Substitutions in a minibinder for a Halomonas MORN repeat protein

The target is a MORN repeat-containing protein from Halomonas.

Target sequence: MRHIALALLFAAPTWSMAGIAPSLLEELGPPPLDADGCALSEEDVHKERNEAGELVECGQYLNGAREGYWVLRADTDSRWQGWFRKGKEQGTWLVTSPSEQLLGVARYDNNGQRHGVSYELEPDGRLIRHYVHAHGSTLSSCGMWVGQC

Starting binder sequence: MTFEEVKKEFIEETGVSDPEVIEFLEKLWEAYGPENEEDEEEFLEGMIEVAKSVPPGTKPNLLKLMMLDKVFTLAKSSESESKLIELSKSVR

Backbone model:
């Protein structure tokens, strides 16, 4: 009888995303993250902090443009996370509260324009607004309080 | 497959039988308009995946929107996309 050494582990996100659908986390596809929720990297990830020492944003640059996994507005009530390519948002972006509740989903095409379904939520998961875009053009915009599209 | 067969399997796999959700599932099926068995399987698998991915107590309108969102990614024609856009306006 012999213990097999622990297999290597990929770091899971260090912050809880309670109430976030696993399929959305899969779409986001974050890399291994550090305790701040920033991408782990041998090269230093850019981290900006405010005067109180709170994270504002983090991510990498390539050729002077945002590239790879980014966190934005981390010191606000609406933290954004997702991917950049050549300075433009790509794919699925999630918006979360300071307590890691899902507040929104935004979708982007290969040119960084809104494309597909996006929506905004209350912290308890109530749908506030939703949109359908095609390459930046808004095709549907529906609000909870107006009930209008 | 008929929609009744799709509905039966969706309920069996997910446990979701809320009439509001099932009625919307049928509207999504009709808007998607599967043309072959592969389309039918993609739709059903996608709906099951979405429904299994949400915690218990997820509001019906959010689940419906997530289902529509998934079908929008599967749509293969501008006609289907147009129907889905119109259907999205009924989600409140």
């Amino acid at each position: 009888m012999r213990h097999i050494a622990l297999a290597l582990l990929f770091a899971a996100p260090t912050w809880s995303m309670a109430g976030i659908a696993p399929s959305l986390l899969e779409e986001l596809g974050p890399p291994p993250l550090d305790a701040d929720g920033c991408a782990l990297s041998e090269e230093d990830v850019h981290k900006e902090r405010n005067e109180a020492g709170e994270l504002v944003e983090c991510g990498q640059y390539l050729n002077g443009a945002r590239e790879g996994y980014w966190v934005l507005r981390a010191d606000t009530d609406s933290r954004w996370q997702g991917w950049f390519r050549k300075g433009k948002e790509q794919g699925t972006w999630l918006v979360t509260s300071p307590s890691e509740q899902l507040l929104g989903v935004a979708r982007y095409d290969n040119n960084g324009q809104r494309h597909g379904v996006s929506y905004e939520l209350e912290p308890d998961g109530r749908l506030i607004r939703h949109y359908v875009h095609a390459h930046g053009s808004t095709l549907s915009s529906c609000g909870m309080w107006v009930g209008q599209c | 497959m008929t929609f009744e067969e799709v509905k039966k399997e969706f309920i069996e796999e997910t446990g979701v039988s809320d009439p509001e959700v099932i009625e919307f599932l049928e509207k999504l099926w009709e808007a998607y308009g599967p043309e072959n068995e592969e389309d039918e399987e993609e739709f059903l698998e996608g709906m099951i995946e979405v429904a299994k991915s949400v915690p218990p107590g997820t509001k019906p309108n959010l689940l419906k929107l997530m289902m529509l969102d998934k079908v929008f990614t599967l749509a293969k024609s501008s006609e289907s996309e147009s129907k889905l856009i119109e259907l999205s306006k009924s989600v409140r």

All structures and substitution effects here come from computational prediction, not measurement.

1. Binder S53 hydrogen-bonds to target S23, while binder S88 hydrogen-bonds to target S140 and, through its backbone, H130. Is S53L+S88L predicted to improve on the reference, meaning the best design so far, here the starting one? No, it is a large step backward. The variant has no reliable placement on the target. Leucine adds bulk and lacks serine's hydroxyl, which could matter at either site.

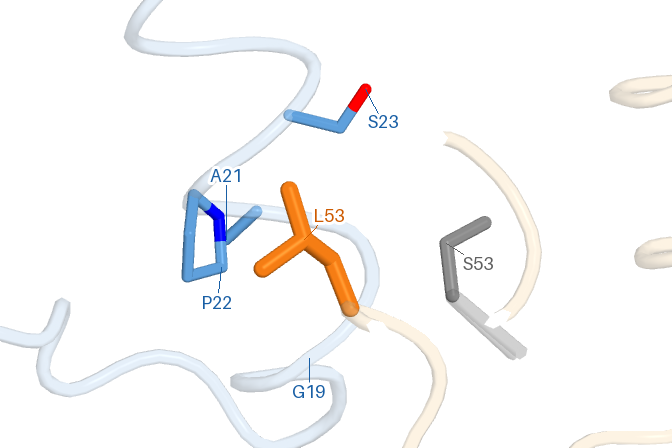
S53L beside target A21, P22 and S23, with the old side chain in gray, the new one in orange and target residues in blue. Dashes in these pictures mark polar contacts in a single prediction; the text follows the consensus of the predictions, so the two can differ.

2. In the binder's fourth helix, L62 rests against target Y119 and L121, and L65 against target V117, Y119, L127 and H130. True or false: relative to the reference, L62N+L65M would favor binding? False; it is predicted to disfavor binding strongly. No dependable complex emerges. Polar asparagine probably suits this hydrophobic patch poorly, though the flexible methionine may share the blame.

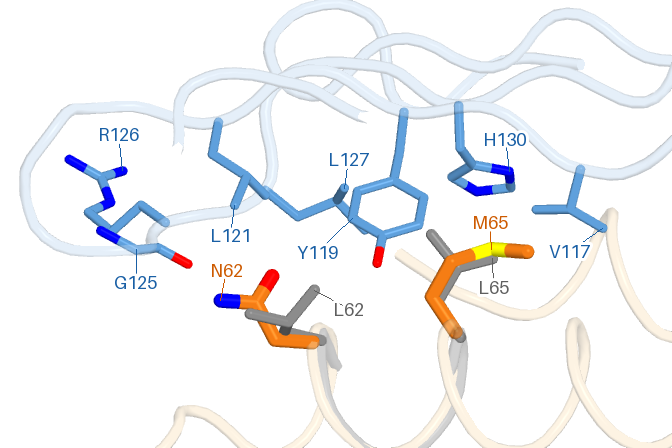
L62N+L65M overlaid on the reference pose, near target V117, Y119, L121, L127 and H130.

3. Binder D69 forms a salt bridge with target R107 and touches V117, while binder K89 lies against target C142 and C149. Is D69V+K89R harmful or helpful? Very harmful, the prediction suggests, and the binder's position becomes uncertain. Arginine keeps lysine's charge whereas valine cannot form a salt bridge, so D69V is the likelier cause.

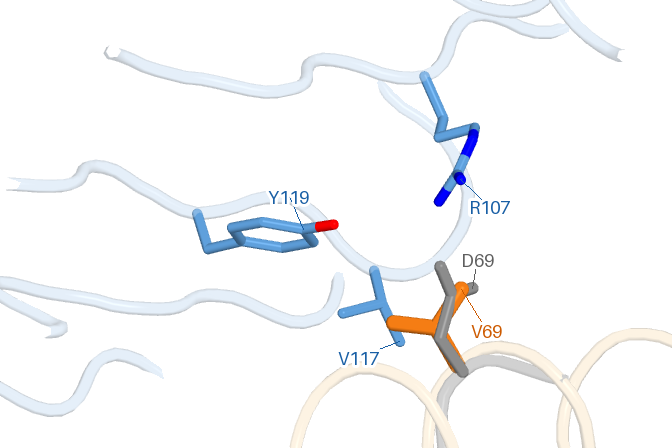
D69V overlaid on the reference pose, near target R107, V117 and Y119.

4. K59, in a binder loop, only grazes target R126, while binder D69 pairs with target R107. Would K59Q+D69K be preferred over the reference for engaging the target? No, the reference is expected to bind far better. The variant's contacts cannot be read with confidence, but a lysine facing target R107 would plausibly turn attraction into repulsion.

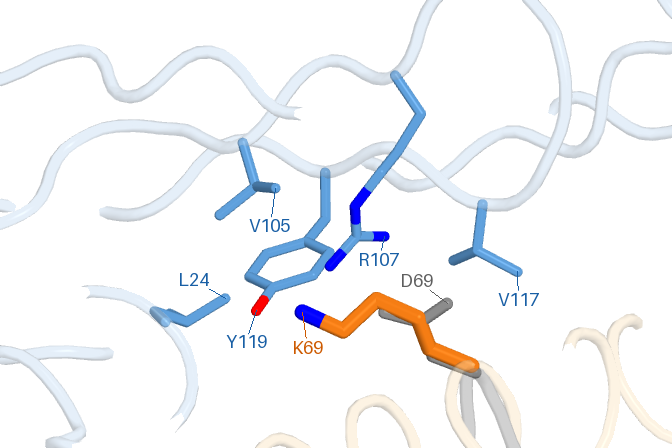
D69K overlaid on the reference pose, near target V105, R107, V117 and Y119.

5. Binder L62 meets target Y119 and L121, and D69, on the same binder helix, meets target R107 and V117. Is L62I+D69P predicted to be an improvement on the reference? No, it falls far behind, with no trustworthy bound arrangement. Proline removes the charge and may distort the helix, and isoleucine's different branching could also alter the fit.

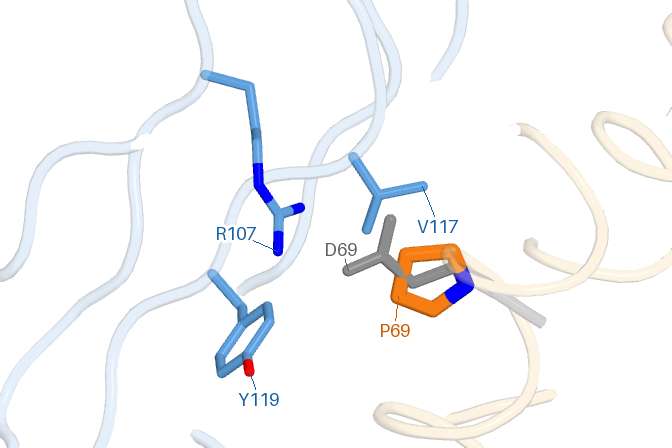
D69P overlaid on the reference pose, near target R107, V117 and Y119.

6. In the binder's fifth helix, S88 hydrogen-bonds to target H130 and S140, and K89 contacts target C142 and C149. True or false: S88T+K89Y would favor binding relative to the reference? False; computed binding is much poorer. The variant finds no convincing position. Threonine keeps a hydroxyl, so crowding by its extra methyl group or by the tyrosine ring is a possible reason.

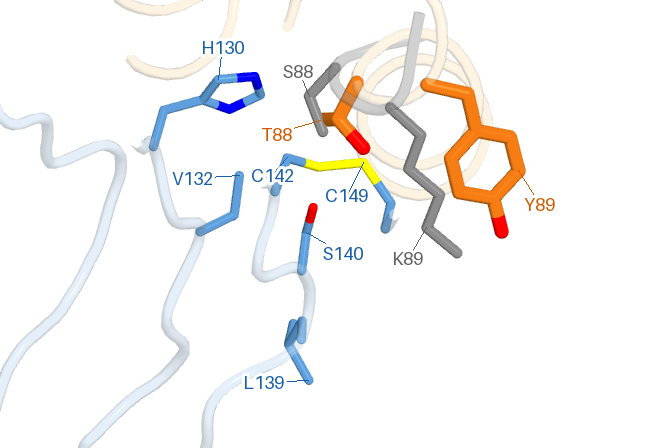
S88T+K89Y overlaid on the reference pose, near target H130, S140, C142 and C149.

7. S53, in the binder's third helix, hydrogen-bonds to S23 in a target helix, and binder K89 reaches target loop residues C142 and C149. Is S53F+K89V harmful or helpful? Markedly harmful, as modelled. How the variant would dock is unclear. Phenylalanine may be too large for the serine's place, and valine too short to replace lysine's contacts.

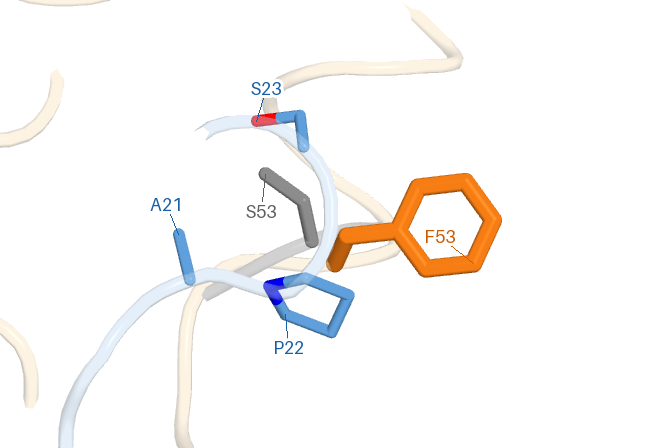
S53F overlaid on the reference pose, near target A21, P22 and S23.

8. Binder S53 sits against target S23, and binder I85 against target V132 and L139. Would S53F+I85M be preferred over the reference? No, the reference is predicted to bind much better. Again no reliable complex forms. Sharing S53F with the previous variant casts suspicion on the bulky ring, although neither variant tests it alone.

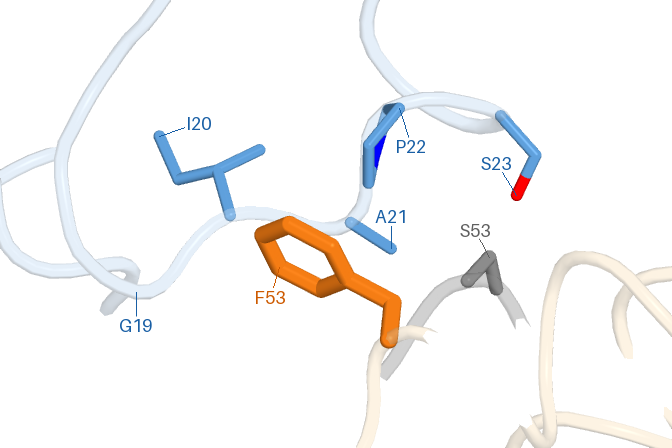
S53F beside target G19, I20, A21, P22 and S23.

9. Binder L65 nestles among target V117, Y119, L127 and H130, and binder S88 hydrogen-bonds to target H130 and S140. Is L65Q+S88D predicted to improve on the reference? No, it is a major setback that leaves the binding geometry unresolved. Glutamine brings a polar amide to a largely nonpolar surface, and aspartate brings a charge that may be costly to bury.

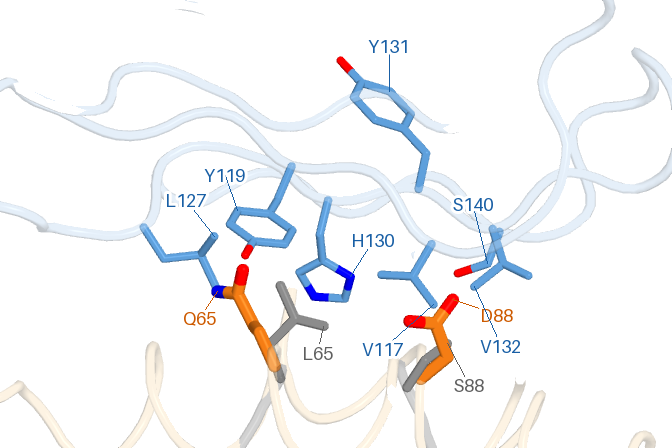
L65Q+S88D overlaid on the reference pose, near target V117, Y119, L127, H130 and S140.

10. Binder K59 brushes target R126, and binder I85 leans on target V132 and L139. True or false: relative to the reference, K59D+I85V would favor binding? True, and by a large predicted margin, so this variant becomes the reference. D59 hydrogen-bonds to the backbone of target L127, while V85 keeps isoleucine's partners. Elsewhere, binder F72 gains contact with target V117, binder K89 trades target C142 for S140, and binder S88 loses its backbone bond to target H130. The new hydrogen bond and the removal of a positive charge near target R126 may help, but so may the smaller valine.

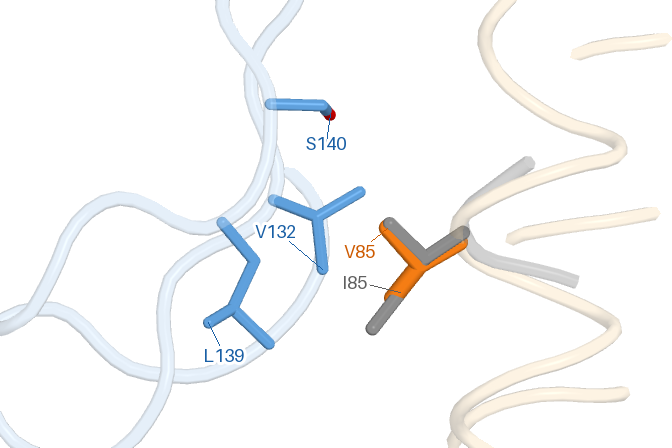
I85V beside target V132, L139 and S140.

11. Binder S53 still hydrogen-bonds to target S23, and binder V85 touches target V132 and L139. Is S53L+V85Y harmful or helpful? Very harmful, according to the prediction. L53 rests on target S23 without the hydrogen bond, while Y85 contacts target L139 and S140 and hydrogen-bonds to the L139 backbone. The binder shifts: its L68 meets target V117, but its K89 leaves target S140 and its V91 loses a backbone bond to target H130. The larger side chains seem to make local contacts at the expense of the overall fit.

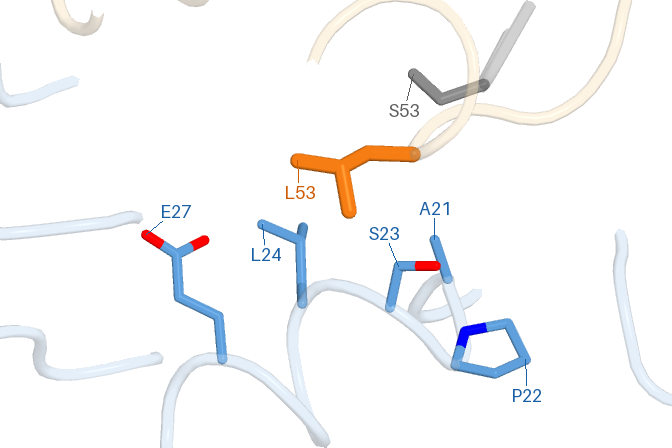
S53L beside target P22, S23, L24 and E27.

12. Binder L65 covers target V117, Y119, L127 and H130, and binder V85 adjoins target V132 and L139. Would L65A+V85E be preferred for engaging the target? No, the reference binds far better in the prediction, and the variant cannot be placed with confidence. Alanine probably leaves a gap, while glutamate sets a charge against hydrophobic side chains.

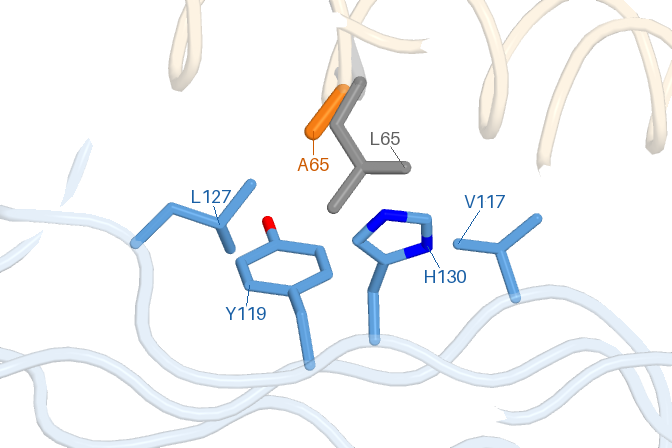
L65A overlaid on the reference pose, near target V117, Y119, L127 and H130.

13. Binder E49 lies near the like-charged target E26, and binder D59 hydrogen-bonds to the backbone of target L127. Is E49S+D59S predicted to be an improvement? No, it is roughly equal, and the reference stays. S49 just skims target S23, and S59 makes no consistent contact. Relief from repulsion may offset the lost hydrogen bond, or neither substitution may matter much.

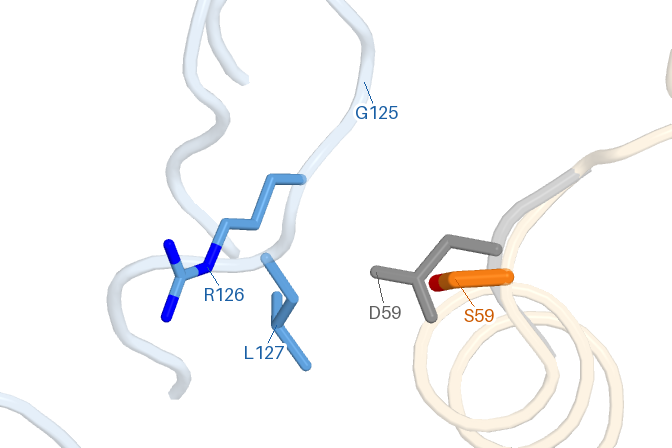
D59S beside target G125, R126 and L127.

14. Binder F72 lies over target G116, V117 and V132, and V91, in the binder's tail, makes a backbone hydrogen bond to target H130. True or false: relative to the reference, F72L+V91I would favor binding? True; predicted binding improves, and both substitutions join the reference. I91 keeps the backbone bond and also presses against target H130, whereas L72 only brushes target V117 and V132. Binder K89 regains target C142, and binder V85 loses target V132. Added packing by isoleucine is a plausible reason, though its effect cannot be separated from that of F72L.

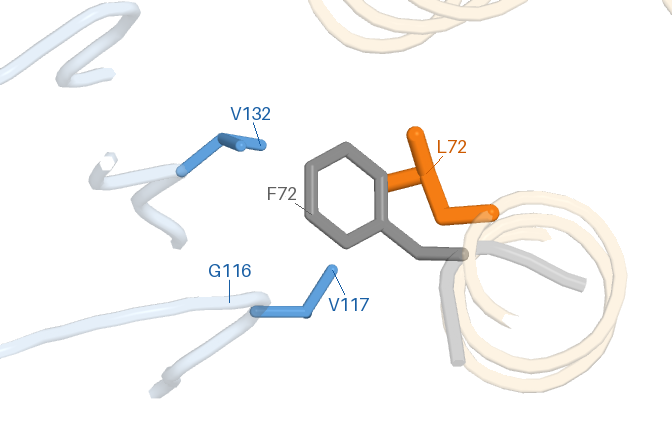
F72L beside target G116, V117 and V132.

15. Binder D59 now touches target R126 as well as bonding to the L127 backbone, and binder K89 runs along target S140, C142 and C149. Is D59S+K89L harmful or helpful? Harmful, the prediction indicates. S59 hardly reaches target G125, and L89 makes only glancing contact with target S140, S141, C142 and C149, although binder L72 settles against target V132. Since D59S was tolerated alongside E49S, losing lysine's reach may be the larger cost, unless E49S masked a penalty there.

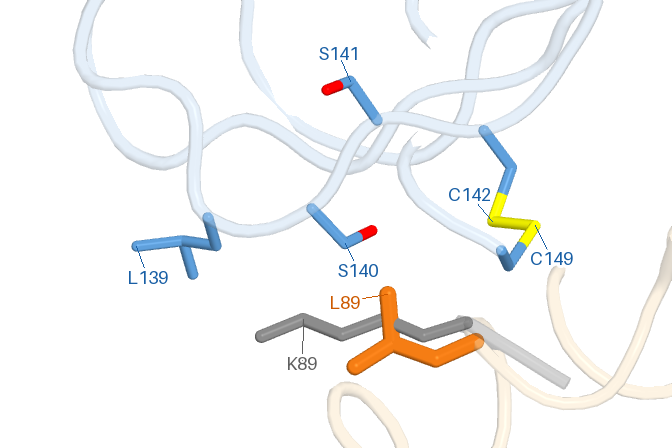
K89L beside target S140, S141, C142 and C149.

16. Binder S53 now only lightly touches target A21, P22 and S23. Binder D69 keeps its salt bridge to target R107 and its contact with V117, though it lies near the like-charged target E27. Would S53M+D69M be preferred over the reference? No, the reference is expected to bind far better. The variant has no dependable docking position. Losing the salt bridge probably outweighs any relief from repulsion, and bulk at binder position 53 may add to the cost.

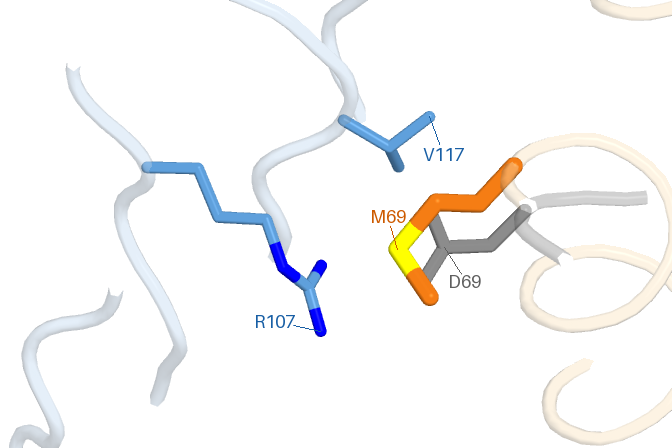
D69M beside target R107 and V117.

The best design overall is variant 14, which carries K59D+F72L+I85V+V91I relative to the start and is predicted to bind far better, with a confidently modelled interface.

Final binder sequence: MTFEEVKKEFIEETGVSDPEVIEFLEKLWEAYGPENEEDEEEFLEGMIEVAKSVPPGTDPNLLKLMMLDKVLTLAKSSESESKLVELSKSIR

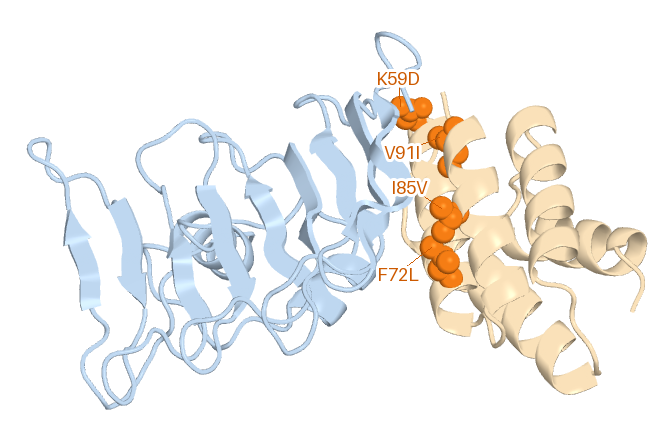
The final complex, with the target in pale blue, the binder in pale orange and side chains that differ from the start as orange spheres.

What does this target want from a binder? The predictions favor a helix that lays leucines at positions 62 and 65 on the patch formed by target V117, Y119, L121, L127 and H130, with aspartate at 69 to pair with target R107. On the next binder helix they favor a compact hydrophobic residue at 85 against target L139, serine at 88 to hydrogen-bond to target S140, and lysine at 89 to reach target C142 and C149.

The best design also has aspartate at 59 bonding to the target L127 backbone, isoleucine at 91 against target H130, and leucine at 72, where an aromatic ring appears dispensable. Binder N61 touches target L127 and M144, and binder R92 hydrogen-bonds to the target G147 backbone, but neither is varied.

The predictions disfavor variants that put bulk at binder position 53, polar residues at 62 or 65, alanine at 65, or a large or charged residue at 85, as well as those that replace D69, S88 or K89. Every variant changes two positions at once, so each single-position preference remains an inference.